# Designing a minibinder against a Vibrio nuclear transport factor 2 family protein

Our target is a nuclear transport factor 2 family protein from Vibrio: MTSKEVRKPEFLALLDELHNAMVAVDINRLDDMLEDDYSLHHITGYEQPKREWFDVMIDHSFDYHNIRVNTDSLVLAISGSGNSAIVSGKGIFDATINGMHSPWRLEFTHEWYYHITGWRLVCSRYRSY

Our starting binder is: GHMNKKQKKERIKVLQPRVAGLKAALKFVKDNTADTDLEAGMVINYLIEAIFVDELEIKKNRQ

Predicted starting complex, target first:
């Protein structure tokens, strides 16, 4: 069994936990999952800081309703040391931004680093598909 | 750089008509494309995000 086959279920669980926290606006859980200097790179190229992203979720100007990932689209790349991972895939992010509801067809790329307390998310990059 | 109160007001004056133009473009695309047009959907989503970024900057400059 390859290391990707063993590690892919772990990253599927991390993605599910991340997405559930986003829909629930579980800021405490998100804060634990994300590095202090995490940034979200929007489809426009805007690099949103961690705290600002939390603020726009809290005030519902950026409101996630449901997130469905195409598991067949997932690609996992783990560094030789095993301390970093890049997870990419496609999903439908049902969300409302500033009152404008849309199904967002997004390709995500998540960069994770391993710490003594577990994997933490360094950055997320989004593109439309 | 930190912007003073005057500079923040001038930035808002630039952004407000830009947001209005983006909203007009968004309405035009939505009114003239089918819901099933995936390429139009990508444009719609980009315009929504561009409006979001500009409105967020306006909000920050009012604080």
């Amino acid at each position: 069994m390859t290391s990707k086959e063993v590690r892919k279920p772990e990253f599927l669980a991390l993605l599910d936990e991340l997405h559930n926290a986003m829909v629930a606006v579980d800021i405490n859980r998100l804060d634990d999952m994300l590095e202090d200097d995490y940034s979200l790179h929007h489809i426009t190229g805007y690099e949103q800081p961690k705290r600002e992203w939390f603020d726009v979720m809290i005030d519902h100007s950026f409101d996630y309703h449901n997130i469905r990932v195409n598991t067949d689209s997932l690609v996992l790349a783990i560094s030789g040391s095993g301390n970093s991972a890049i997870v990419s895939g496609k999903g439908i992010f049902d969300a409302t931004i500033n009152g404008m509801h849309s199904p967002w067809r997004l390709e995500f790329t998540h960069e994770w680093y391993y710490h003594i307390t577990g994997w933490r998310l360094v950055c997320s990059r989004y593109r439309s598909y | 750089g930190h912007m003073n109160k005057k500079q923040k007001k001038e930035r808002i004056k630039v952004l407000q008509p830009r947001v209005a133009g983006l909203k007009a473009a968004l309405k035009f695309v939505k009114d003239n494309t089918a819901d099933t047009d995936l390429e139009a959907g990508m444009v719609i989503n980009y315009l929504i995000e561009a409006i979001f970024v500009d409105e967020l900057e306006i909000k920050k400059n009012r604080q």

Every structure and effect on binding here is a computed prediction, not a measurement.

## The central stretch of the binder's second helix

We begin with Met42→Leu and Ile48→Tyr. The binder's Met42 rests on target Ser128 and Tyr129, and its Ile48 on target Ile97, Met100 and Trp104. Within the binder, these mutations sharply decrease predicted affinity. No reliable pose emerges. Tyrosine may crowd that hydrophobic patch, but either mutation could be responsible.

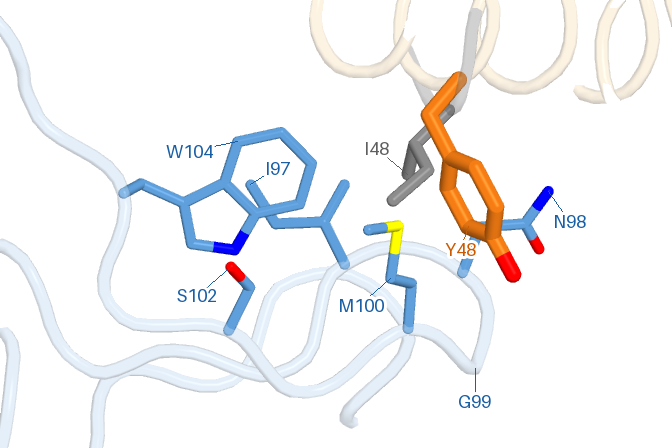
Ile48→Tyr near target Ile97, Met100 and Trp104, with the old side chain gray, the new one orange and target residues blue. Throughout, dashed lines are the polar contacts of just the one model drawn; the text counts only contacts that most of the models share.

Next come Leu38→Ala and Phe52→Tyr. Leu38 lies against target Arg105, and Phe52 against target Val56, Phe62 and Ile97. Carrying both, the binder forms a weaker predicted interaction than our starting design. Ala38 makes a backbone hydrogen bond to Arg105, while Tyr52 hydrogen-bonds to target Gln48 and leaves Val56. The polar contacts may not repay the lost packing.

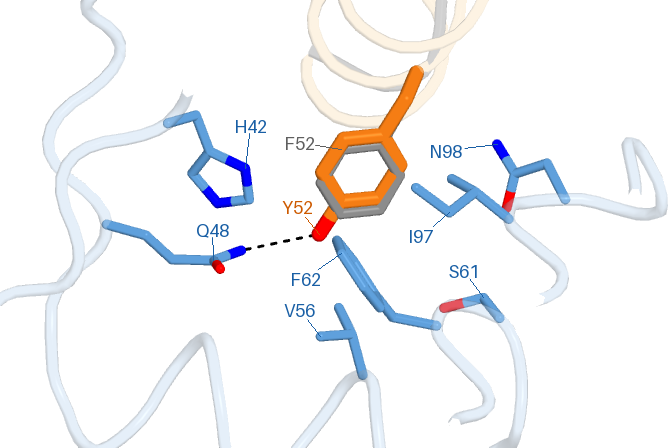
Phe52→Tyr among target Gln48, Val56, Phe62 and Ile97.

Now take Asn45→Trp, replacing a residue that hydrogen-bonds to target Ser102 and touches Trp104. This mutation greatly weakens predicted binding. The model cannot place the binder with confidence, perhaps because tryptophan's fused rings are too bulky here.

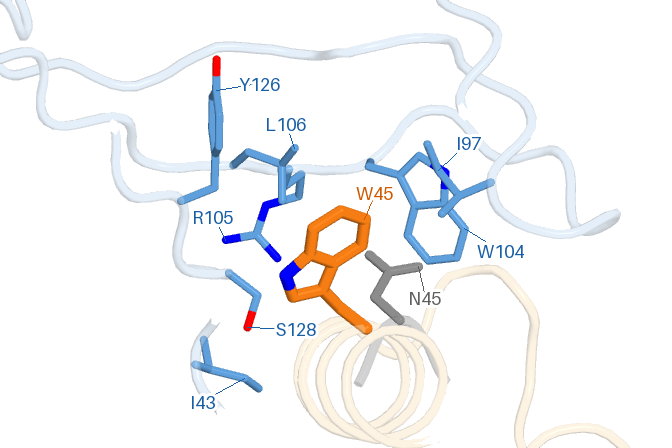
Asn45→Trp beside target Ile43, Trp104 and Leu106.

Tyr46→Phe removes the hydroxyl from a binder ring that sits on target Thr44. Introduced into the binder, it leaves predicted affinity about the same. Phenylalanine still meets Thr44, so the hydroxyl seems dispensable. Nearby, Asn45 gains a hydrogen bond to the target's Pro103 backbone and Glu49 reaches target Ile97. We keep the starting design.

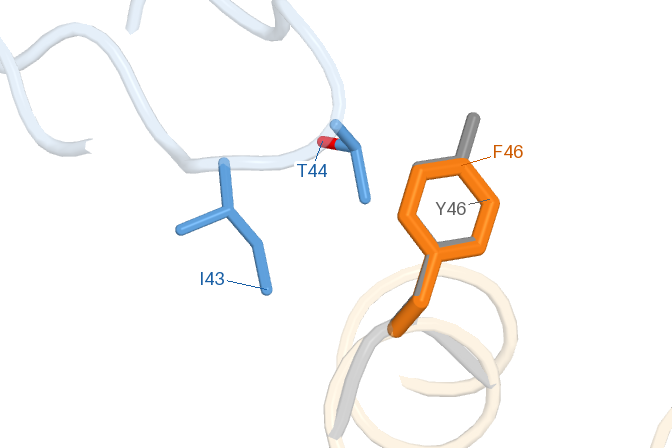
Tyr46→Phe beside target Ile43 and Thr44.

This round pairs Asn45→Gln, at the contact with target Ser102 and Trp104, with Lys59→Glu, where the lysine forms a salt bridge to target Asp59. With these mutations, the modelled complex seems more loosely bound. Gln45 keeps Trp104 but trades Ser102 for the Arg105 backbone, and Glu59 has no lasting partner. Facing one acid with another plausibly hurts, although we cannot separate the two effects.

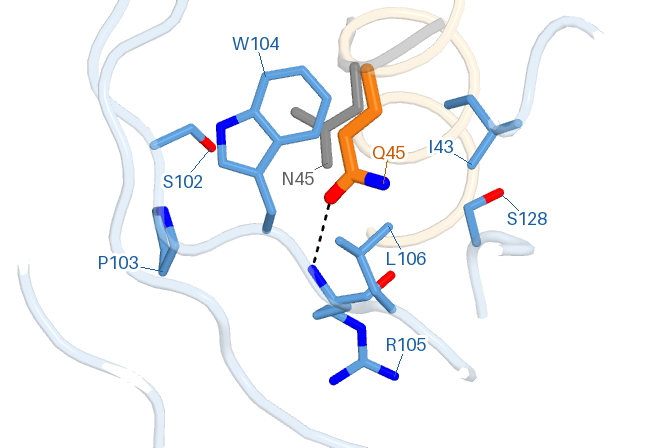
Asn45→Gln near target Ser102, Trp104 and Arg105.

What about Asn45→Pro, again giving up the amide beside target Ser102 and Trp104? Against the best design so far, the prediction is far worse. There is no trustworthy pose. Proline lacks the backbone hydrogen a helix relies on, so it may distort the binding surface.

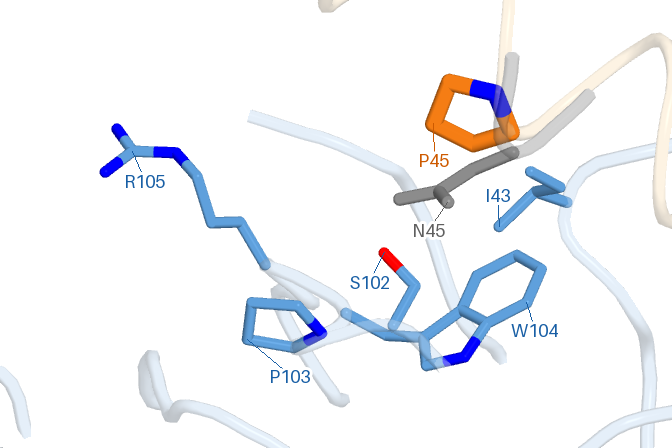
Asn45→Pro near target Ser102, Pro103 and Trp104.

We return to Asn45→Trp at that site, adding Val53→Glu where the valine touches the target's Tyr46. Within the binder, the pair greatly decreases predicted affinity, and the pose is again uncertain. Tryptophan alone already did that, so we learn little about the glutamate.

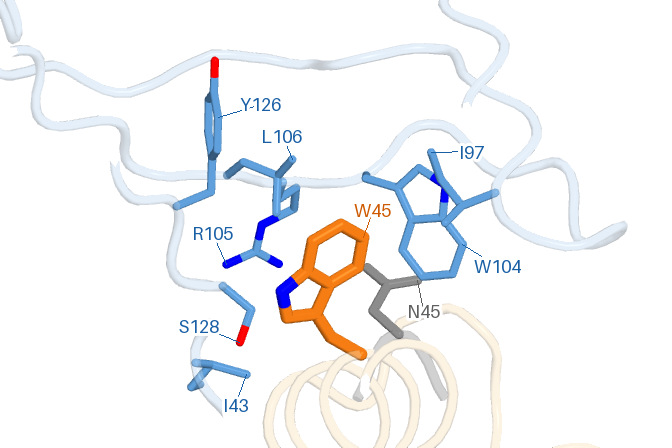
Asn45→Trp near target Ile97, Trp104 and Ser128.

## Around the target's Phe62 and Ile43

Now we try Phe52→Lys and Leu56→Met. Phe52 contacts target Val56, Phe62 and Ile97, while Leu56 leans on target Glu52 and Val56. Carrying these, the binder has a much weaker predicted interaction, with no dependable pose. Burying a charge among hydrophobic residues is a likely cost, though methionine may contribute.

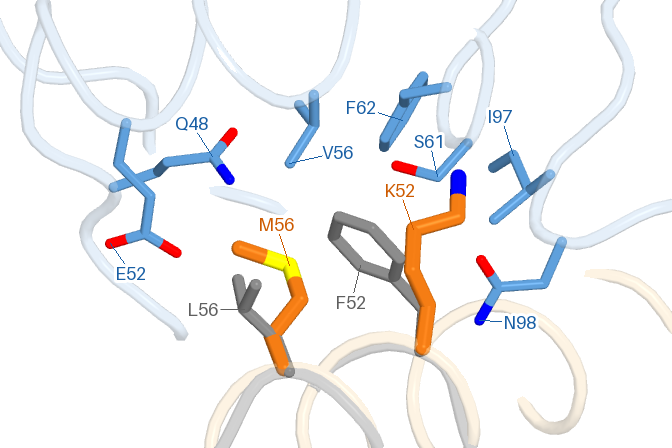
Phe52→Lys and Leu56→Met, laid onto the earlier design's pose, near target Glu52, Val56 and Phe62.

Ala50→Thr changes a residue that only grazes target Thr44, and Phe52→Gln replaces the ring against target Val56, Phe62 and Ile97. Together they greatly weaken predicted binding. The binder finds no convincing placement. I suspect the lost ring, but the threonine is not tested alone.

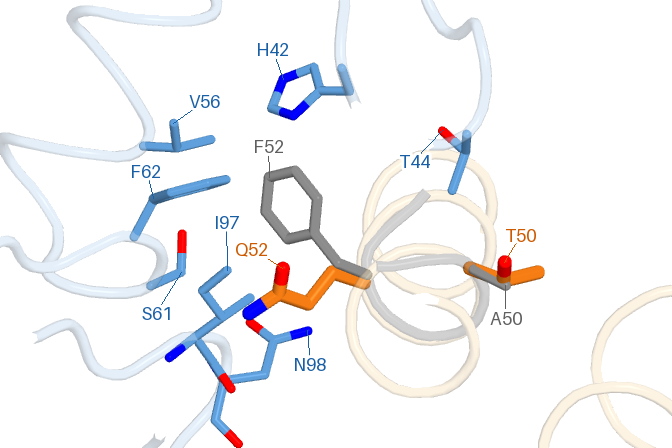
Phe52→Gln and Ala50→Thr, laid onto the earlier design's pose, near target Thr44, Phe62 and Ile97.

Phe52→Ile puts a branched hydrocarbon at those same target contacts. Introduced alone, it severely compromises predicted affinity. Once more the pose is unresolved. Hydrophobicity is apparently not enough, and this site probably needs the reach and flat face of phenylalanine.

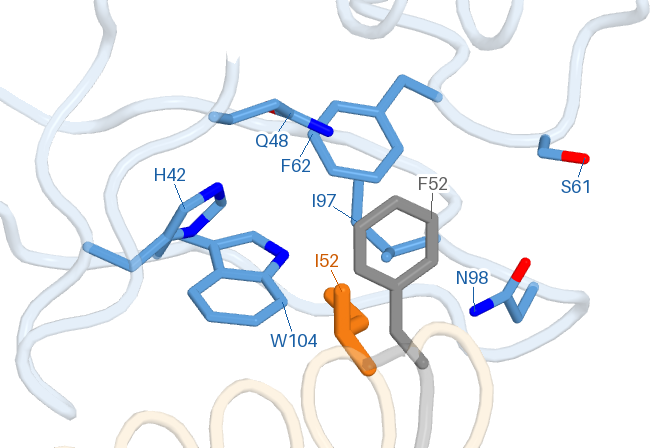
Phe52→Ile near target Phe62, Ile97 and Trp104.

Next are Tyr46→Ile, at the contact with target Thr44, and Glu49→Gln. Glu49 hydrogen-bonds to target His42 and also touches Ile43 and Trp104. With both, the modelled complex seems far more loosely bound, and its arrangement is unclear. Losing the ring, the negative charge or both could explain it.

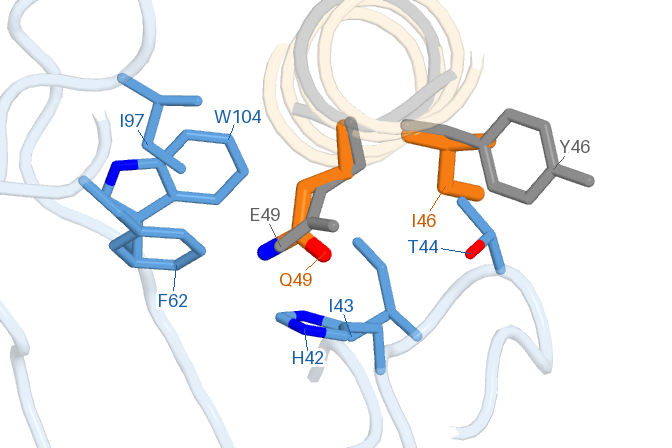
Glu49→Gln and Tyr46→Ile near target His42, Ile43 and Thr44.

Tyr46→Leu replaces the ring on target Thr44 and nothing else. Compared with the best design so far, it is predicted to bind worse. Leucine touches target Ile43 instead of Thr44. Since phenylalanine is tolerated, an aromatic ring seems the better cover for this loop.

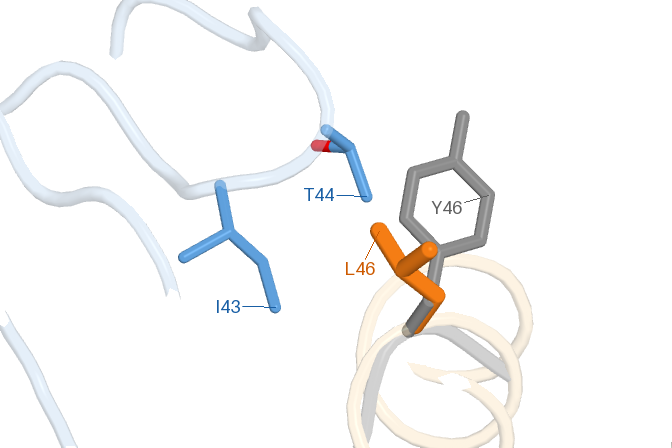
Tyr46→Leu beside target Ile43 and Thr44.

## The surface around the target's Trp104

Here we combine Ile48→Pro and Ile51→Val. Ile48 meets target Ile97, Met100 and Trp104, whereas Ile51 only brushes Met100. Within the binder, these mutations decrease predicted affinity. Pro48 loses Ile97, and Val51 just skims target Asn98. Other contacts shift too, with Met42 leaving target Ser128 and Glu49 leaving Trp104. Proline may be disturbing the helix, though we haven't isolated it.

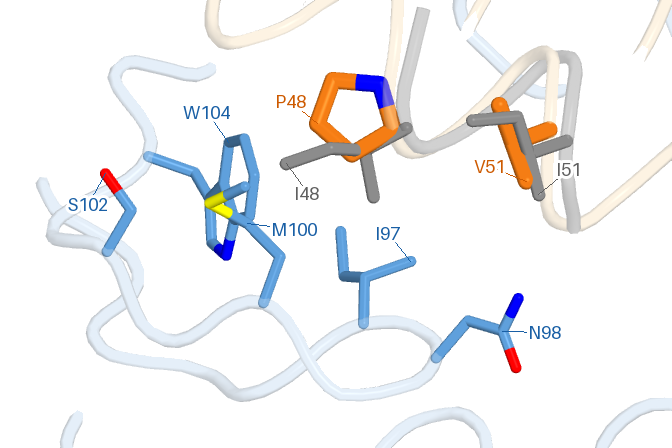
Ile48→Pro and Ile51→Val near target Ile97, Asn98, Met100 and Trp104.

Now consider Asn45→Tyr, replacing the amide that meets target Ser102 and Trp104. Carrying it, the binder forms a stronger predicted interaction than the best design so far. Tyrosine gives up the hydrogen bond but nestles among target Ile43, Ile97, Trp104, Leu106 and Ser128. A single ring seems to fill a largely hydrophobic hollow that asparagine leaves open and tryptophan overfills.

The binder's Lys30, Ile44 and Tyr46 also gain contacts with target Met100, Trp104 and Ile43, respectively, while Glu49 loses Trp104 and Phe52 loses Ile97. We carry Tyr45 forward.

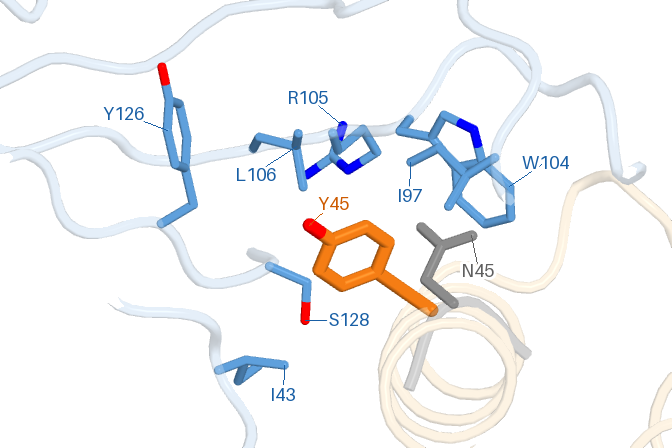
Asn45→Tyr among target Ile43, Ile97, Trp104, Leu106 and Ser128.

On that background come Gly1→Met and Glu49→Asp. Gly1 has no stable target contact, while Glu49 hydrogen-bonds to target His42 and touches Ile43. These mutations strengthen predicted binding. Asp49 keeps those contacts and adds a hydrogen bond to the Ile43 backbone. Phe52 regains target Ile97 and Val53 reaches His42, although Ile48 leaves Asn98. Met1 stays unengaged, so the shorter acid is the likelier cause, but it is not tested alone. Both mutations go forward.

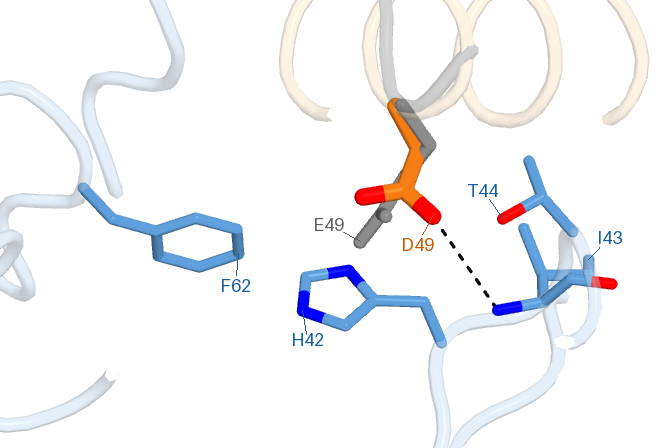
Glu49→Asp beside target His42, Ile43 and Thr44.

Next we pair Tyr45→Phe, in the hollow beside target Trp104, with Glu55→Gln, where the glutamate hydrogen-bonds to target Asn98. Introduced together, they roughly conserve predicted affinity. Phe45 retains the hydrophobic neighbors but loses Ser128, Gln55 still bonds to Asn98, and Asp49 loses its bond to the Ile43 backbone. The ring at 45 seems to matter more than its hydroxyl. We stay with Tyr45 and Glu55.

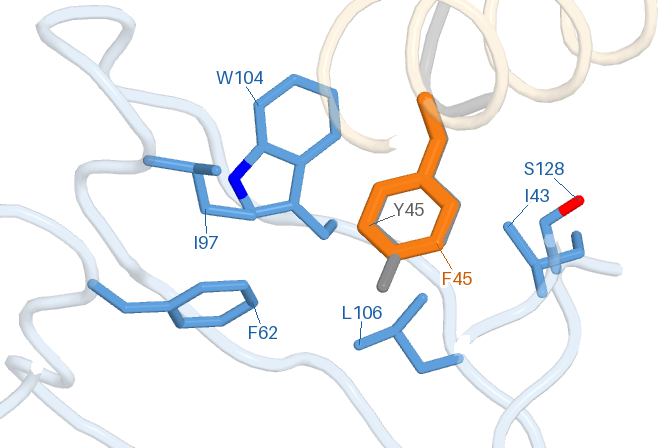
Tyr45→Phe among target Ile43, Ile97, Trp104 and Leu106.

## The target's Ser128 and neighboring residues

Met42→Ile changes the side chain lying along target Ser128 and Tyr129. With it, the modelled complex seems more loosely bound. Isoleucine keeps only Tyr129. Tyr45 and Asp49 gain hydrogen bonds, but binder Leu26, Ile44 and Tyr45 lose packing against target Met100, Trp104 and Ile43, respectively. A shorter, branched side chain may seat the helix less well.

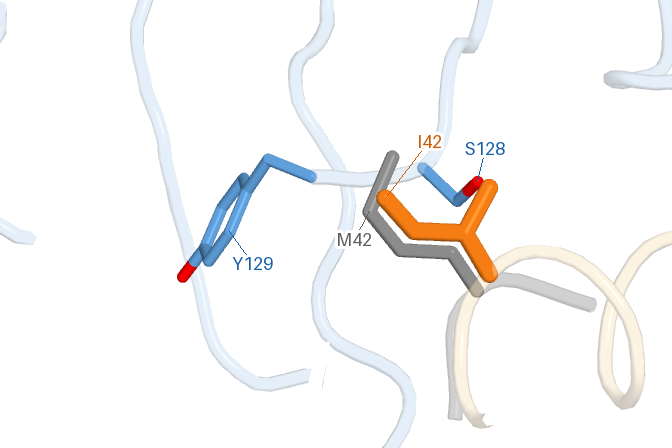
Met42→Ile beside target Ser128 and Tyr129.

Met42→Lys replaces that same methionine on target Ser128 and Tyr129. Against the best design so far, the prediction is better. Lysine touches both residues, as methionine does, so the contacts don't explain the gain. Its long, unbranched chain may preserve the packing while its charge reaches water. We keep Lys42.

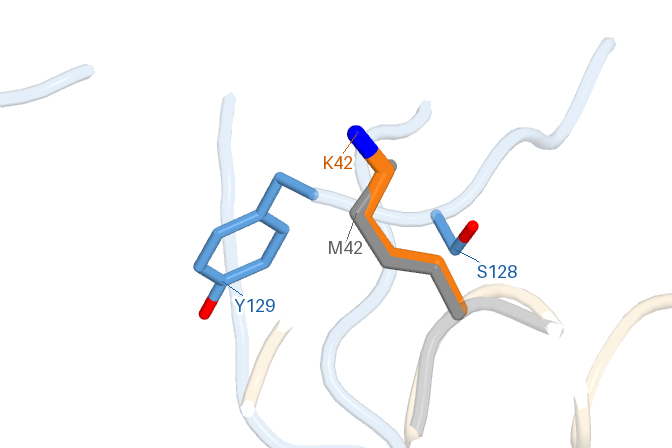
Met42→Lys beside target Ser128 and Tyr129.

Now we make Tyr45→Met and Asp49→Phe. Tyr45 fills the hollow beside target Trp104, and Asp49 hydrogen-bonds to target His42 and the Ile43 backbone. Within the binder, these mutations decrease predicted affinity. Met45 loses Ile97 and Leu106. Phe49 meets Ile43, Phe62, Ile97 and Trp104 but forfeits both hydrogen bonds, and binder Leu26, Ile44 and Tyr46 lose contacts too. The new packing apparently cannot compensate, though the two mutations' shares are unknown.

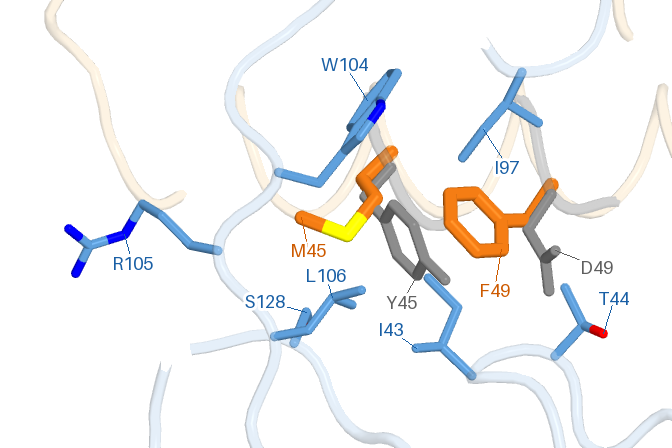
Tyr45→Met and Asp49→Phe near target Ile43, Ile97, Trp104 and Leu106.

## What this target wants

Our best design carries Gly1→Met, Met42→Lys, Asn45→Tyr and Glu49→Asp, and is predicted to bind far better than the start, with a confidently modelled interface: MHMNKKQKKERIKVLQPRVAGLKAALKFVKDNTADTDLEAGKVIYYLIDAIFVDELEIKKNRQ

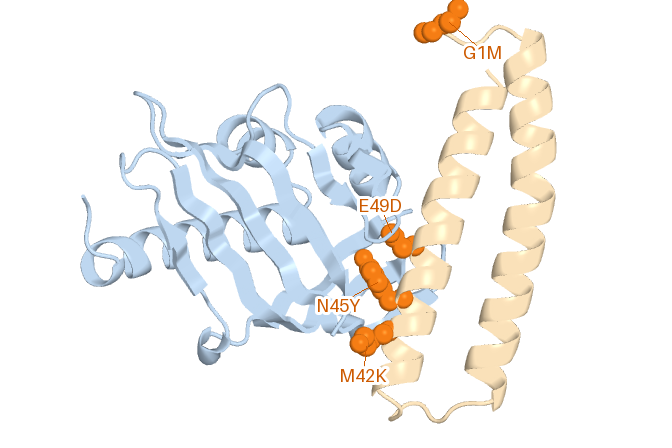
The final complex, with the target pale blue, the binder pale orange and side chains that differ from the start as orange spheres.

The predictions favor a helix presenting a single aromatic ring at three binder positions. At 45, tyrosine, or probably phenylalanine, fills the hollow beside target Trp104. At 46, either ring covers target Thr44. At 52, phenylalanine sits against target Val56, Phe62 and Ile97. Between them, Ile48 meets target Ile97, Met100 and Trp104.

Around that core, they favor a short acid at 49 for target His42 and the Ile43 backbone, and a long, unbranched residue at 42, preferably lysine. The best design also retains Glu55 bonded to target Asn98, and Lys59 and Lys60 paired with target Asp59 and Glu52, though none is tested alone.

They argue against tryptophan at 45, proline within this helix, and isoleucine at 42 or 52 or leucine at 46. Less certainly, they discourage polar side chains at 52 and an acid facing the target's Asp59.